# Designing a minibinder against a Paenibacillus phage ABA sandwich protein

The target is a phage ABA sandwich domain-containing protein from Paenibacillus.

Target sequence: MRDVDMDRLVVVDVLQREEDMVAGEDFIGLKEPSGEIRVFKPSQSMDDAMEVAKYVHLFEDGYILHYIKGAFTQKWIWQISRVTEDGIQGFTSGDTPALAICMACLLKSGLKK

Starting minibinder: SEEEEIKKRIKKLAKKINKMLKSGNYSYSEIEKLINEIAELMEKVDFDPELRLEFKDGELYIKLFAPQ

Predicted starting complex, target first:
């Protein structure tokens, strides 16, 4: 999935603001109440990703962002995890903080249905 | 040792991030630059640090777990 495809899904499925969306080939714009259009890249910008995280209460609901090395892959990744009584359970991952957060917000929103 | 200097630098960066988070004078783009610096430093050492961004007691903060 391309970054812009994920950004579009965040607007539509998480924020439910499709009517405010201006979709380009390589970017998503959001129309503000002022009429201004701002570039919106939650998959790439931690500012935008954290805006979405605040909207869905990601961290308030017990998720953490951490940077870990896979025991078998030996690859460092950013991971969003749930902290429970049974331990830390991996939820989503990404090559950047923004991507991991963005994916977590999408998945968390889908759990509510 | 080089690892001890890296460990000290990681701790200094984590403290800086937490100061920024408490002050309210920051962007997450600025925070991301600092956590990426920590991430690069973590890749250079054999000890097993853990960097966490978590919410506790109404505040968002960086928690650093590092072995001896």
């Amino acid at each position: 999935m391309r970054d812009v495809d994920m950004d579009r899904l965040v607007v539509v499925d998480v924020l439910q603001r499709e009517e405010d969306m201006v979709a380009g080939e390589d970017f998503i714009g959001l129309k503000e109440p002022s009429g201004e259009i701002r570039v919106f890249k939650p998959s790439q910008s931690m500012d935008d990703a954290m805006e979405v995280a605040k909207y869905v209460h990601l961290f308030e609901d017990g998720y953490i962002l951490h940077y870990i090395k896979g025991a078998f892959t030996q690859k460092w990744i950013w991971q969003i995890s749930r902290v429970t009584e049974d331990g830390i359970q991996g939820f989503t991952s990404g090559d950047t903080p923004a991507l991991a957060i963005c994916m977590a917000c999408l998945l968390k929103s889908g759990l509510k249905k | 040792s080089e690892e001890e200097e890296i460990k000290k630098r990681i701790k200094k960066l984590a403290k800086k991030i937490n100061k920024m988070l408490k002050s309210g004078n920051y962007s997450y783009s600025e925070i991301e630059k600092l956590i990426n610096e920590i991430a690069e430093l973590m890749e250079k050492v054999d000890f097993d640090p853990e960097l966490r961004l978590e919410f506790k007691d109404g505040e968002l903060y960086i928690k650093l777990f590092a072995p001896q």

Every structure and outcome described here is a computational prediction, and none has been measured.

1. Y28F + L60Y ranks higher than the starting design. In the binder's second helix, Phe28 keeps the packing that tyrosine made against the target's Met46, Asp47 and Met50, along with the backbone hydrogen bond to Asp47. In the binder's second strand, Leu60 touched only the target's Phe59, whereas the larger Tyr60 also reaches Met50 and Lys54. This wider coverage may explain the gain, although neither substitution is tested alone. Elsewhere, the binder's Asp48 gains a salt bridge to the target's Lys69, and its Leu53 loses contact with the target's Phe59. Both substitutions are carried forward.

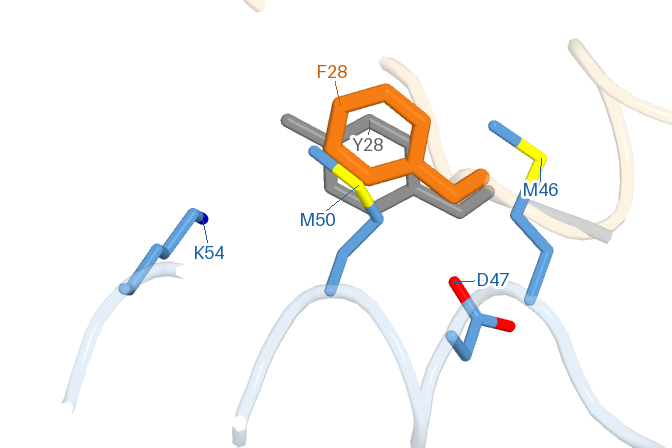
Y28F beside the target's Met46, Asp47, Met50 and Lys54, with the old side chain in gray, the new one in orange and target residues in blue. Here and below, any dashes link polar atoms that lie close in one sampled model; the text follows the consensus of the predictions, so the two can differ.

2. M42L + P49W + L53K ranks far lower than the best design so far, and no reliable bound structure emerges. The binder's helical Met42 had rested on the target's Tyr67 and Trp76, and its loop residue Pro49 on Trp76. Leu53, in the binder's first strand, had packed against the target's Leu65 while pairing with its backbone. A charged lysine at that greasy site is a plausible cause, though the other substitutions may contribute.

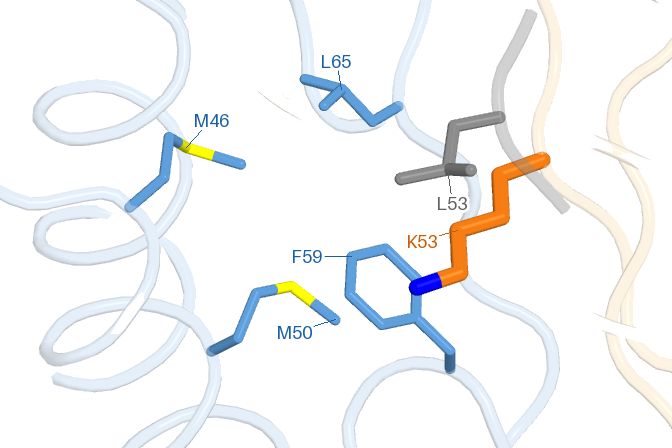
L53K with the target's Met46, Met50, Phe59 and Leu65.

3. F28Y + E43T brings a large predicted loss. The binder's Tyr28 makes the same contacts as phenylalanine. Thr43, in the second helix, still touches the target's Trp76 but lacks the hydrogen bond that Glu43 made to the target's Tyr67, probably because threonine is too short. The salt bridge from the binder's Asp48 also disappears.

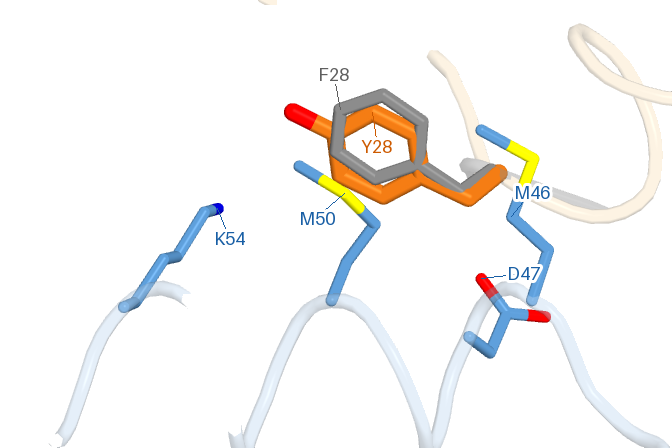
F28Y next to the target's Met46, Asp47, Met50 and Lys54.

4. E50S + F55D is predicted to be neutral and is not kept. In the binder's first strand, Ser50 gives up glutamate's hydrogen bond to the target's His66 and its packing on Ile68, and only grazes Tyr67. The binder's Asp55 touches the target's loop residues Phe59 and Glu60, as phenylalanine did. The target's Lys69 switches its salt bridge from the binder's Asp48 to Asp46. Unless these effects offset one another, neither the His66 bond nor a ring at binder position 55 seems essential.

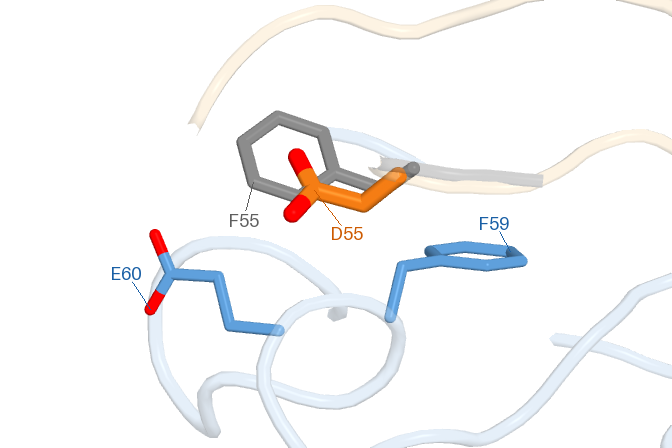
F55D beside the target's Phe59 and Glu60.

5. E43Q + L53E + F55K is predicted to be strongly deleterious, and the binder cannot be placed with confidence. Its Glu43 had hydrogen-bonded to the target's Tyr67, its Leu53 had packed on Leu65, and its Phe55 on Phe59 and Glu60. As in variant 2, position 53 receives a charge, which would be costly to bury and may account for much of the loss.

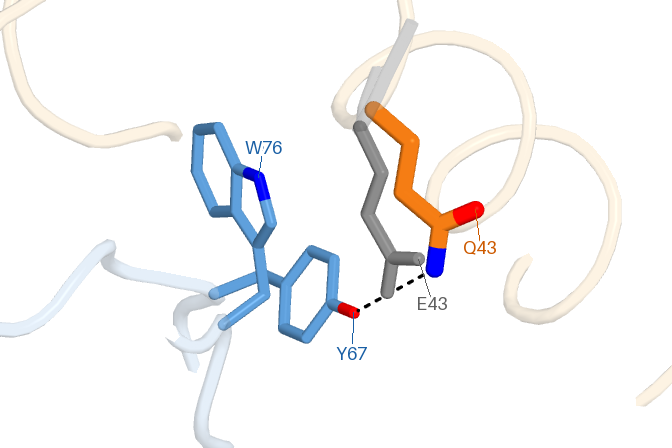
E43Q with the target's Tyr67 and Trp76.

6. N36S + Y60P ranks lower. The binder's helical Asn36 only brushed the target's Trp78 and Pro97, and serine makes no lasting contact. The binder's Pro60 gives up all of tyrosine's packing on the target's Met50, Lys54 and Phe59, while its Phe55 trades the target's Glu60 for Met50. Proline is the likelier cause, since it removes a broad ring and lacks the backbone NH that strands use for pairing.

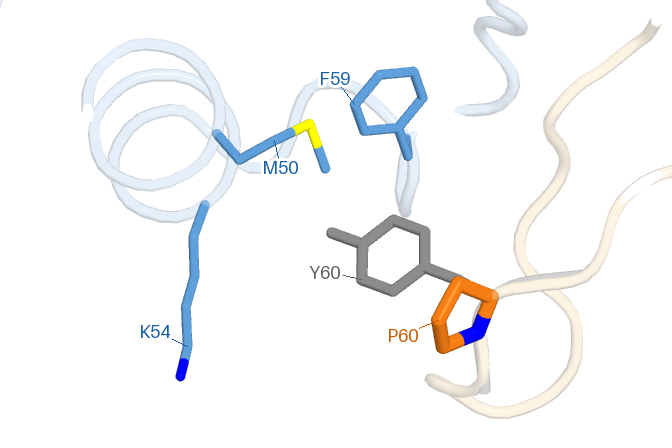
Y60P near the target's Met50, Lys54 and Phe59.

7. With F28M + P49V + L51V, the predicted loss is large. The binder's Met28 retains the contacts of phenylalanine, but its Val49 barely reaches the target's Trp76, on which proline had rested. In the first strand, Val51 keeps its backbone pairing with the target's Tyr67 but loses leucine's packing on Trp78. Poorer coverage of the tryptophans is a reasonable explanation.

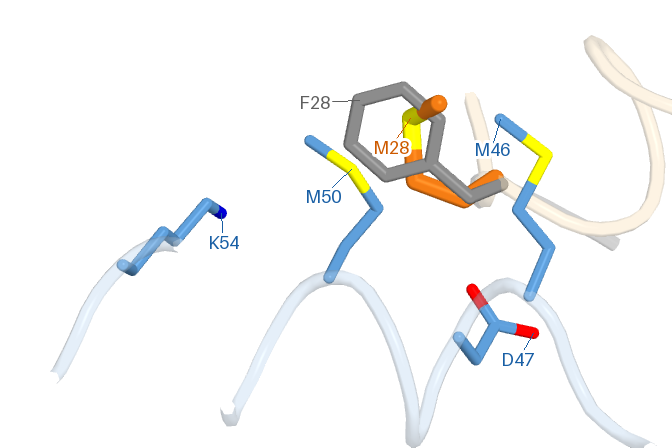
F28M against the target's Met46, Asp47, Met50 and Lys54.

8. I35M + E43W + E54F is predicted to be deleterious. In the binder's second helix, Met35 keeps isoleucine's contact with the target's Trp78 and adds Met46. The binder's Phe54 lies on the target's Ile64, as glutamate did. Its Trp43 touches the target's Trp76 but makes no hydrogen bond to Tyr67, and the Asp48 salt bridge is lost too. The added hydrophobic bulk apparently does not repay these polar losses.

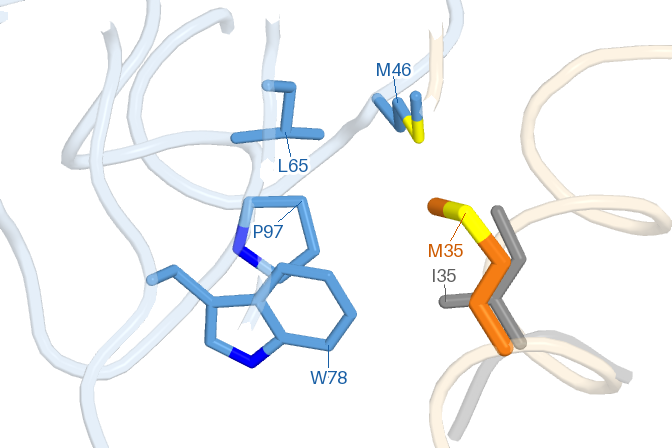
I35M among the target's Met46, Leu65, Trp78 and Pro97.

9. M42L + D48E + R52K ranks far lower, conservative as each substitution looks. The binder's Leu42 touches the target's Trp76 but, unlike the longer methionine, misses Tyr67. In the binder's loop, Glu48 fails to keep aspartate's salt bridge to the target's Lys69. Lys52, in the first strand, packs on the target's Ile64 and His66 as arginine did, but the binder's Glu50 loses its hydrogen bond to His66. Variant 4 tolerates losing that bond, which points more toward position 42 or 48.

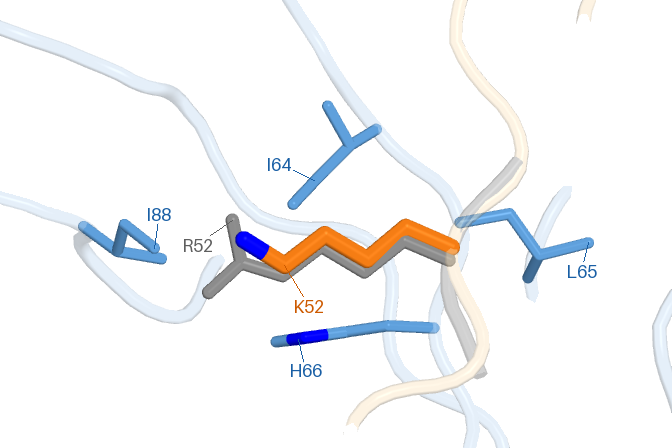
R52K with the target's Ile64, Leu65, His66 and Ile88.

10. M42V + L53I also gives a large predicted loss. The binder's Ile53 preserves both the backbone pairing and the packing with the target's Leu65. Its Val42, like leucine at that position, touches the target's Trp76 but not Tyr67. The binder's Ile35 gains contact with the target's Met46 and Pro97, while its Asp48 salt bridge goes. The recurring pattern suggests that methionine's long, flexible chain is needed to span the two aromatic rings.

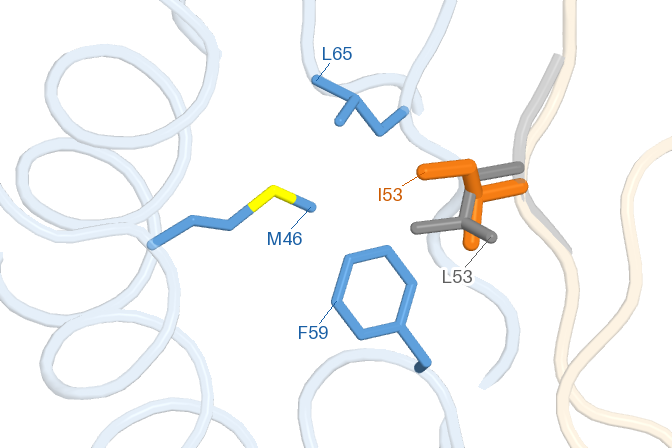
L53I beside the target's Met46, Phe59 and Leu65.

11. F28H + A39S + F55M is predicted to be strongly deleterious and yields no dependable model of the complex. The binder's Phe28 had lain against the target's Met46 and Met50, its helical Ala39 against Tyr67, and its Phe55 against Phe59 and Glu60. Histidine and serine bring polar groups to largely nonpolar contacts, which may be the reason, although no new contacts can be examined.

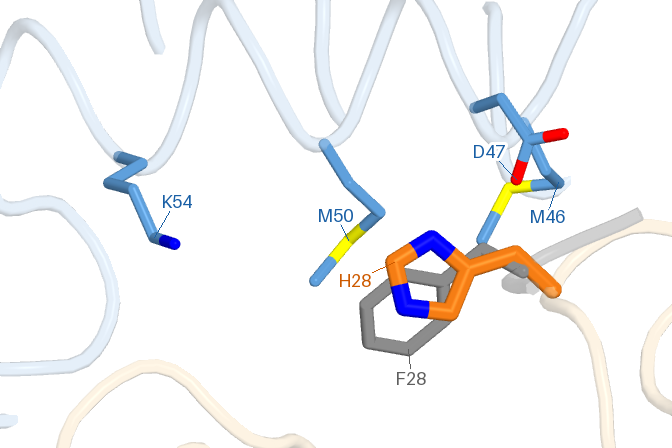
F28H with the target's Met46, Asp47, Met50 and Lys54.

12. F28M + L53K + F55E ranks far lower, again with the binder's placement uncertain. Its Met28 still allows a defined complex in variant 7, and an acidic residue at position 55 is tolerated in variant 4. Suspicion therefore falls on the binder's Lys53, which replaces the leucine packed against the target's Leu65 with a charge.

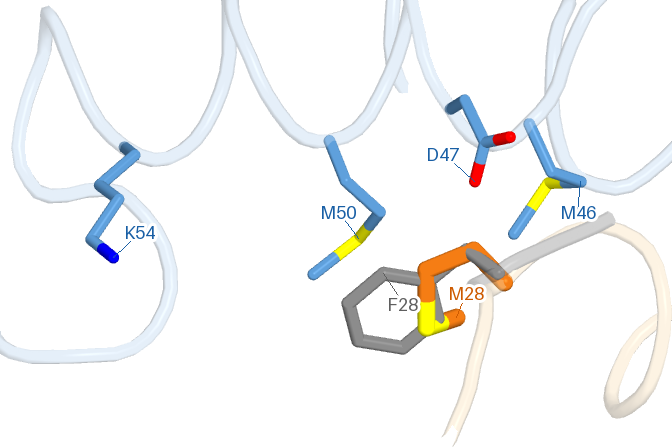
F28M near the target's Met46, Asp47, Met50 and Lys54.

13. For E32K + R52W, a large loss is predicted. The binder's helical Lys32 touches the target's Met46 just as glutamate did. Its Trp52 keeps arginine's contacts with the target's Ile64 and His66 and extends to Ile88. These contacts do not explain the result, but they show that touching more of the target need not improve a design.

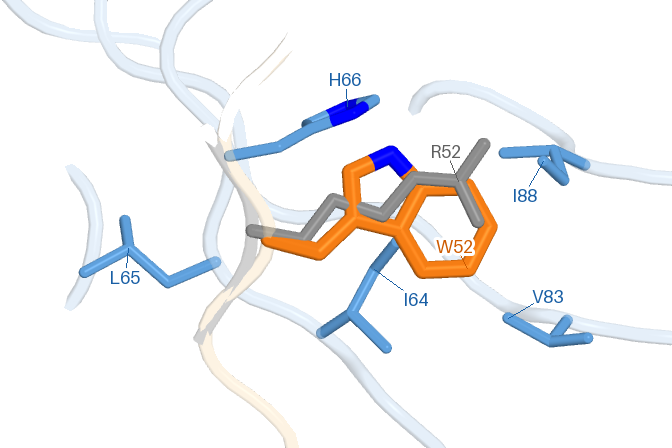
R52W with the target's Ile64, Leu65, His66, Val83 and Ile88.

14. S27D + E43G + F55W ranks lower. The binder's loop residue Ser27 only skimmed the target's Asp47, whereas Asp27 sits against it, bringing like charges together. The binder's Gly43 loses the hydrogen bond to the target's Tyr67 and most of the contact with Trp76, and glycine also tends to destabilize helices. Its Trp55 reaches nothing beyond the target's Phe59 and Glu60. Charge repulsion and the missing glutamate are both plausible causes.

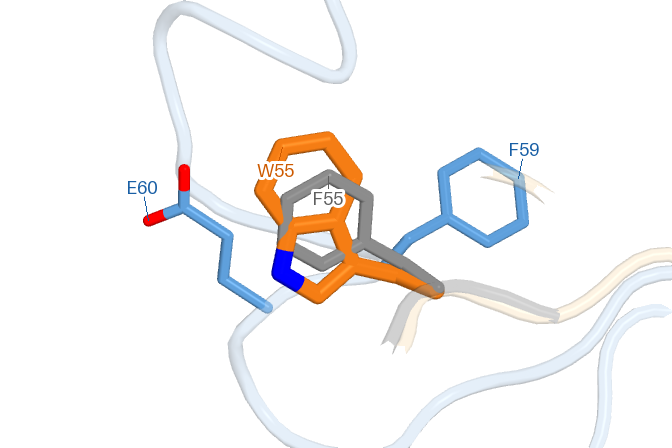
F55W beside the target's Phe59 and Glu60.

15. I35R + R52V + Y60F is predicted to be strongly deleterious, leaving no trustworthy bound arrangement. The binder's Ile35 had packed on the target's Trp78, its Arg52 on Ile64 and His66, and its Tyr60 on Met50, Lys54 and Phe59. Forcing a long, charged arginine into isoleucine's nonpolar site is the most drastic change and perhaps the main cause.

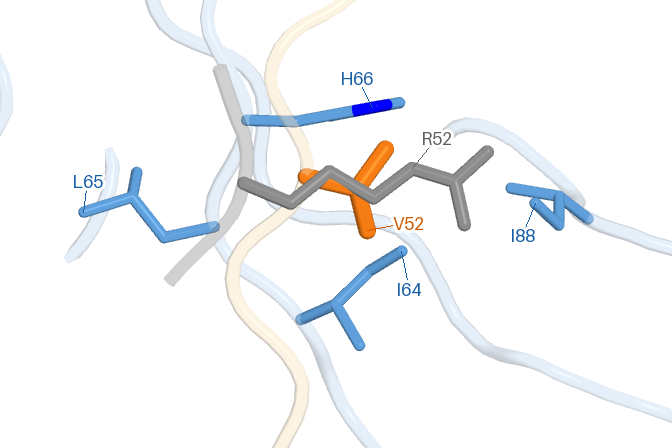
R52V with the target's Ile64, Leu65, His66 and Ile88.

16. S27D + S29L + R52Y produces a large predicted loss. The binder's Asp27 again crowds the target's Asp47 with a like charge. At the start of the second helix, Leu29 packs on the target's Ser45 and Asp47 and keeps the backbone hydrogen bond, but cannot make serine's side-chain bond to Asp47. The binder's Tyr52 makes the same contacts as arginine. Although its Glu32 and Ile35 gain contacts around the target's Met46, these seem not to offset the poorer setting for Asp47 and the lost Asp48 salt bridge.

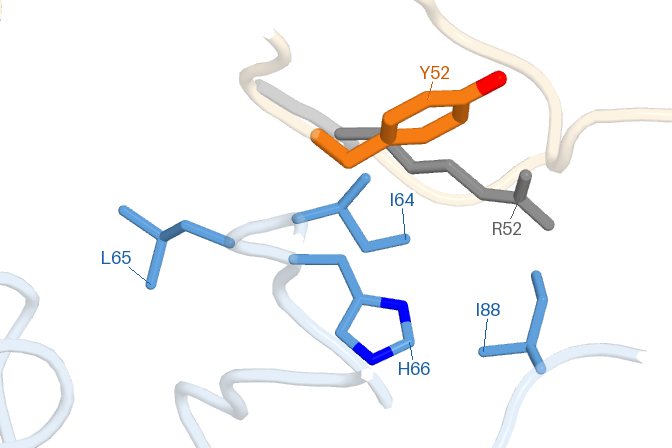
R52Y next to the target's Ile64, Leu65, His66 and Ile88.

17. D48P + E50S + R52I is predicted to be beneficial. The binder's Pro48 exchanges the salt bridge to the target's Lys69 for packing on Trp76, and may stiffen the loop. Its Ser50 makes no steady contact, while Ile52, a branched residue well suited to strands, keeps the target's Ile64 but lets go of His66. The binder's Glu54 no longer touches Ile64, but its Ile35 gains the target's Met46 and Pro97, and its Ala39 gains Trp78. Better nonpolar packing may underlie the gain, though no substitution can be credited alone. This variant becomes the best design so far.

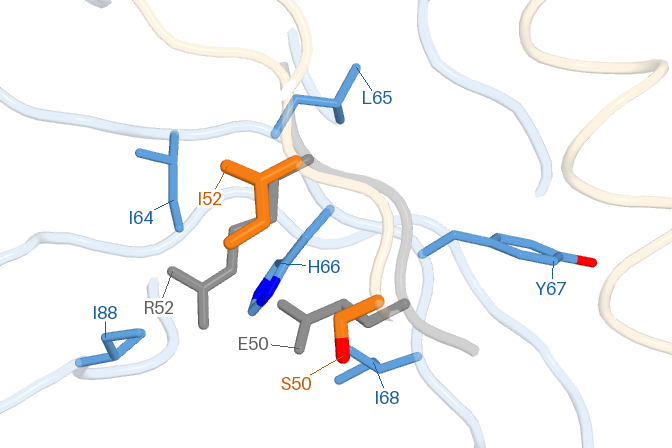
R52I and E50S along the target's Ile64, Leu65, His66, Tyr67 and Ile68, with Ile88 also drawn.

18. A39S + E43D ranks far lower than that design. The binder's Ser39 stays on the target's Tyr67 but loses alanine's contact with Trp78. Its Asp43, one carbon shorter than glutamate, loses the hydrogen bond to Tyr67 and scarcely reaches Tyr67 or Trp76. The binder's Ile35 also parts from the target's Met46 and Pro97, and its Leu53 from Phe59, suggesting that the helix and strand both sit less snugly.

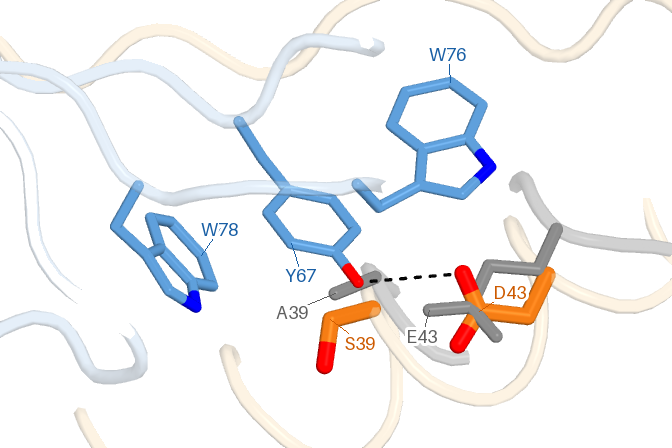
A39S and E43D facing the target's Tyr67, Trp76 and Trp78.

19. S27T + N36Q + D46T is predicted to be neutral and is not kept. The binder's Thr27 just brushes the target's Asp47, and its Gln36 just brushes Trp78 and Pro97, like the residues they replace. Position 46, in a binder loop, has no steady contact before or after. These peripheral sites appear to accept mild polar substitutions.

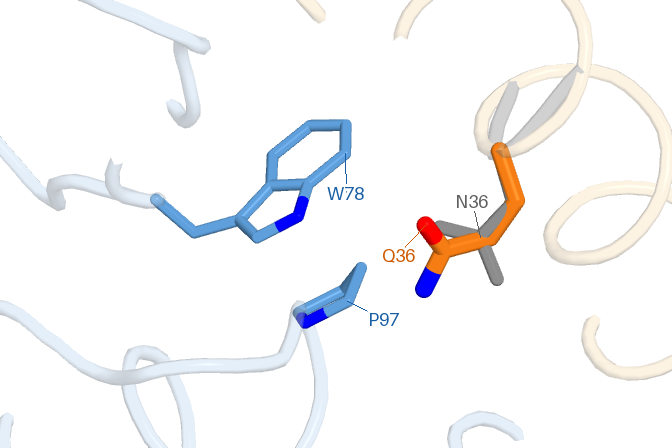
N36Q near the target's Trp78 and Pro97.

The best design overall is variant 17, which carries Y28F + D48P + E50S + R52I + L60Y. It ranks far higher than the starting design, and its interface is predicted with confidence.

Final sequence: SEEEEIKKRIKKLAKKINKMLKSGNYSFSEIEKLINEIAELMEKVDFPPSLILEFKDGEYYIKLFAPQ

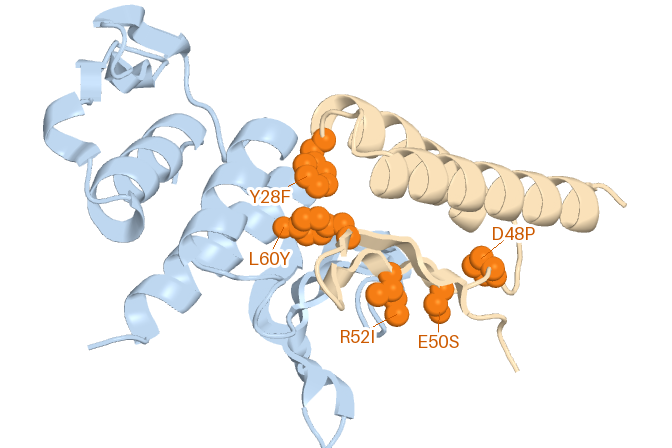
The final complex, with the target in pale blue, the binder in pale orange and the side chains that differ from the start as orange spheres.

The predictions favor a binder that pairs a strand with the target's Leu65 and Tyr67 and lays a helix across the neighboring nonpolar surface. On the binder's strand, leucines at 51 and 53 cover the target's Trp78 and Leu65, and isoleucine at 52 meets Ile64. On its helix, the favored residues are a hydrophobic Ile35, a small nonpolar Ala39, a long Met42 spanning the target's Tyr67 and Trp76, and a Glu43 able to hydrogen-bond to Tyr67. The binder's Pro48 adds packing on Trp76. Around the target's Met50, aromatic rings are favored at binder positions 28 and 60, with the binder's Ser29 hydrogen-bonding to the target's Asp47.

The predictions disfavor charges at binder positions 35 and 53, shorter side chains at 42 and 43, proline at 60, and an acidic residue beside the target's Asp47. Polar contacts with the target's His66 and Lys69 appear dispensable, and extra bulk alone brings no predicted gain. Because every variant combines substitutions, these preferences remain inferences from recurring patterns.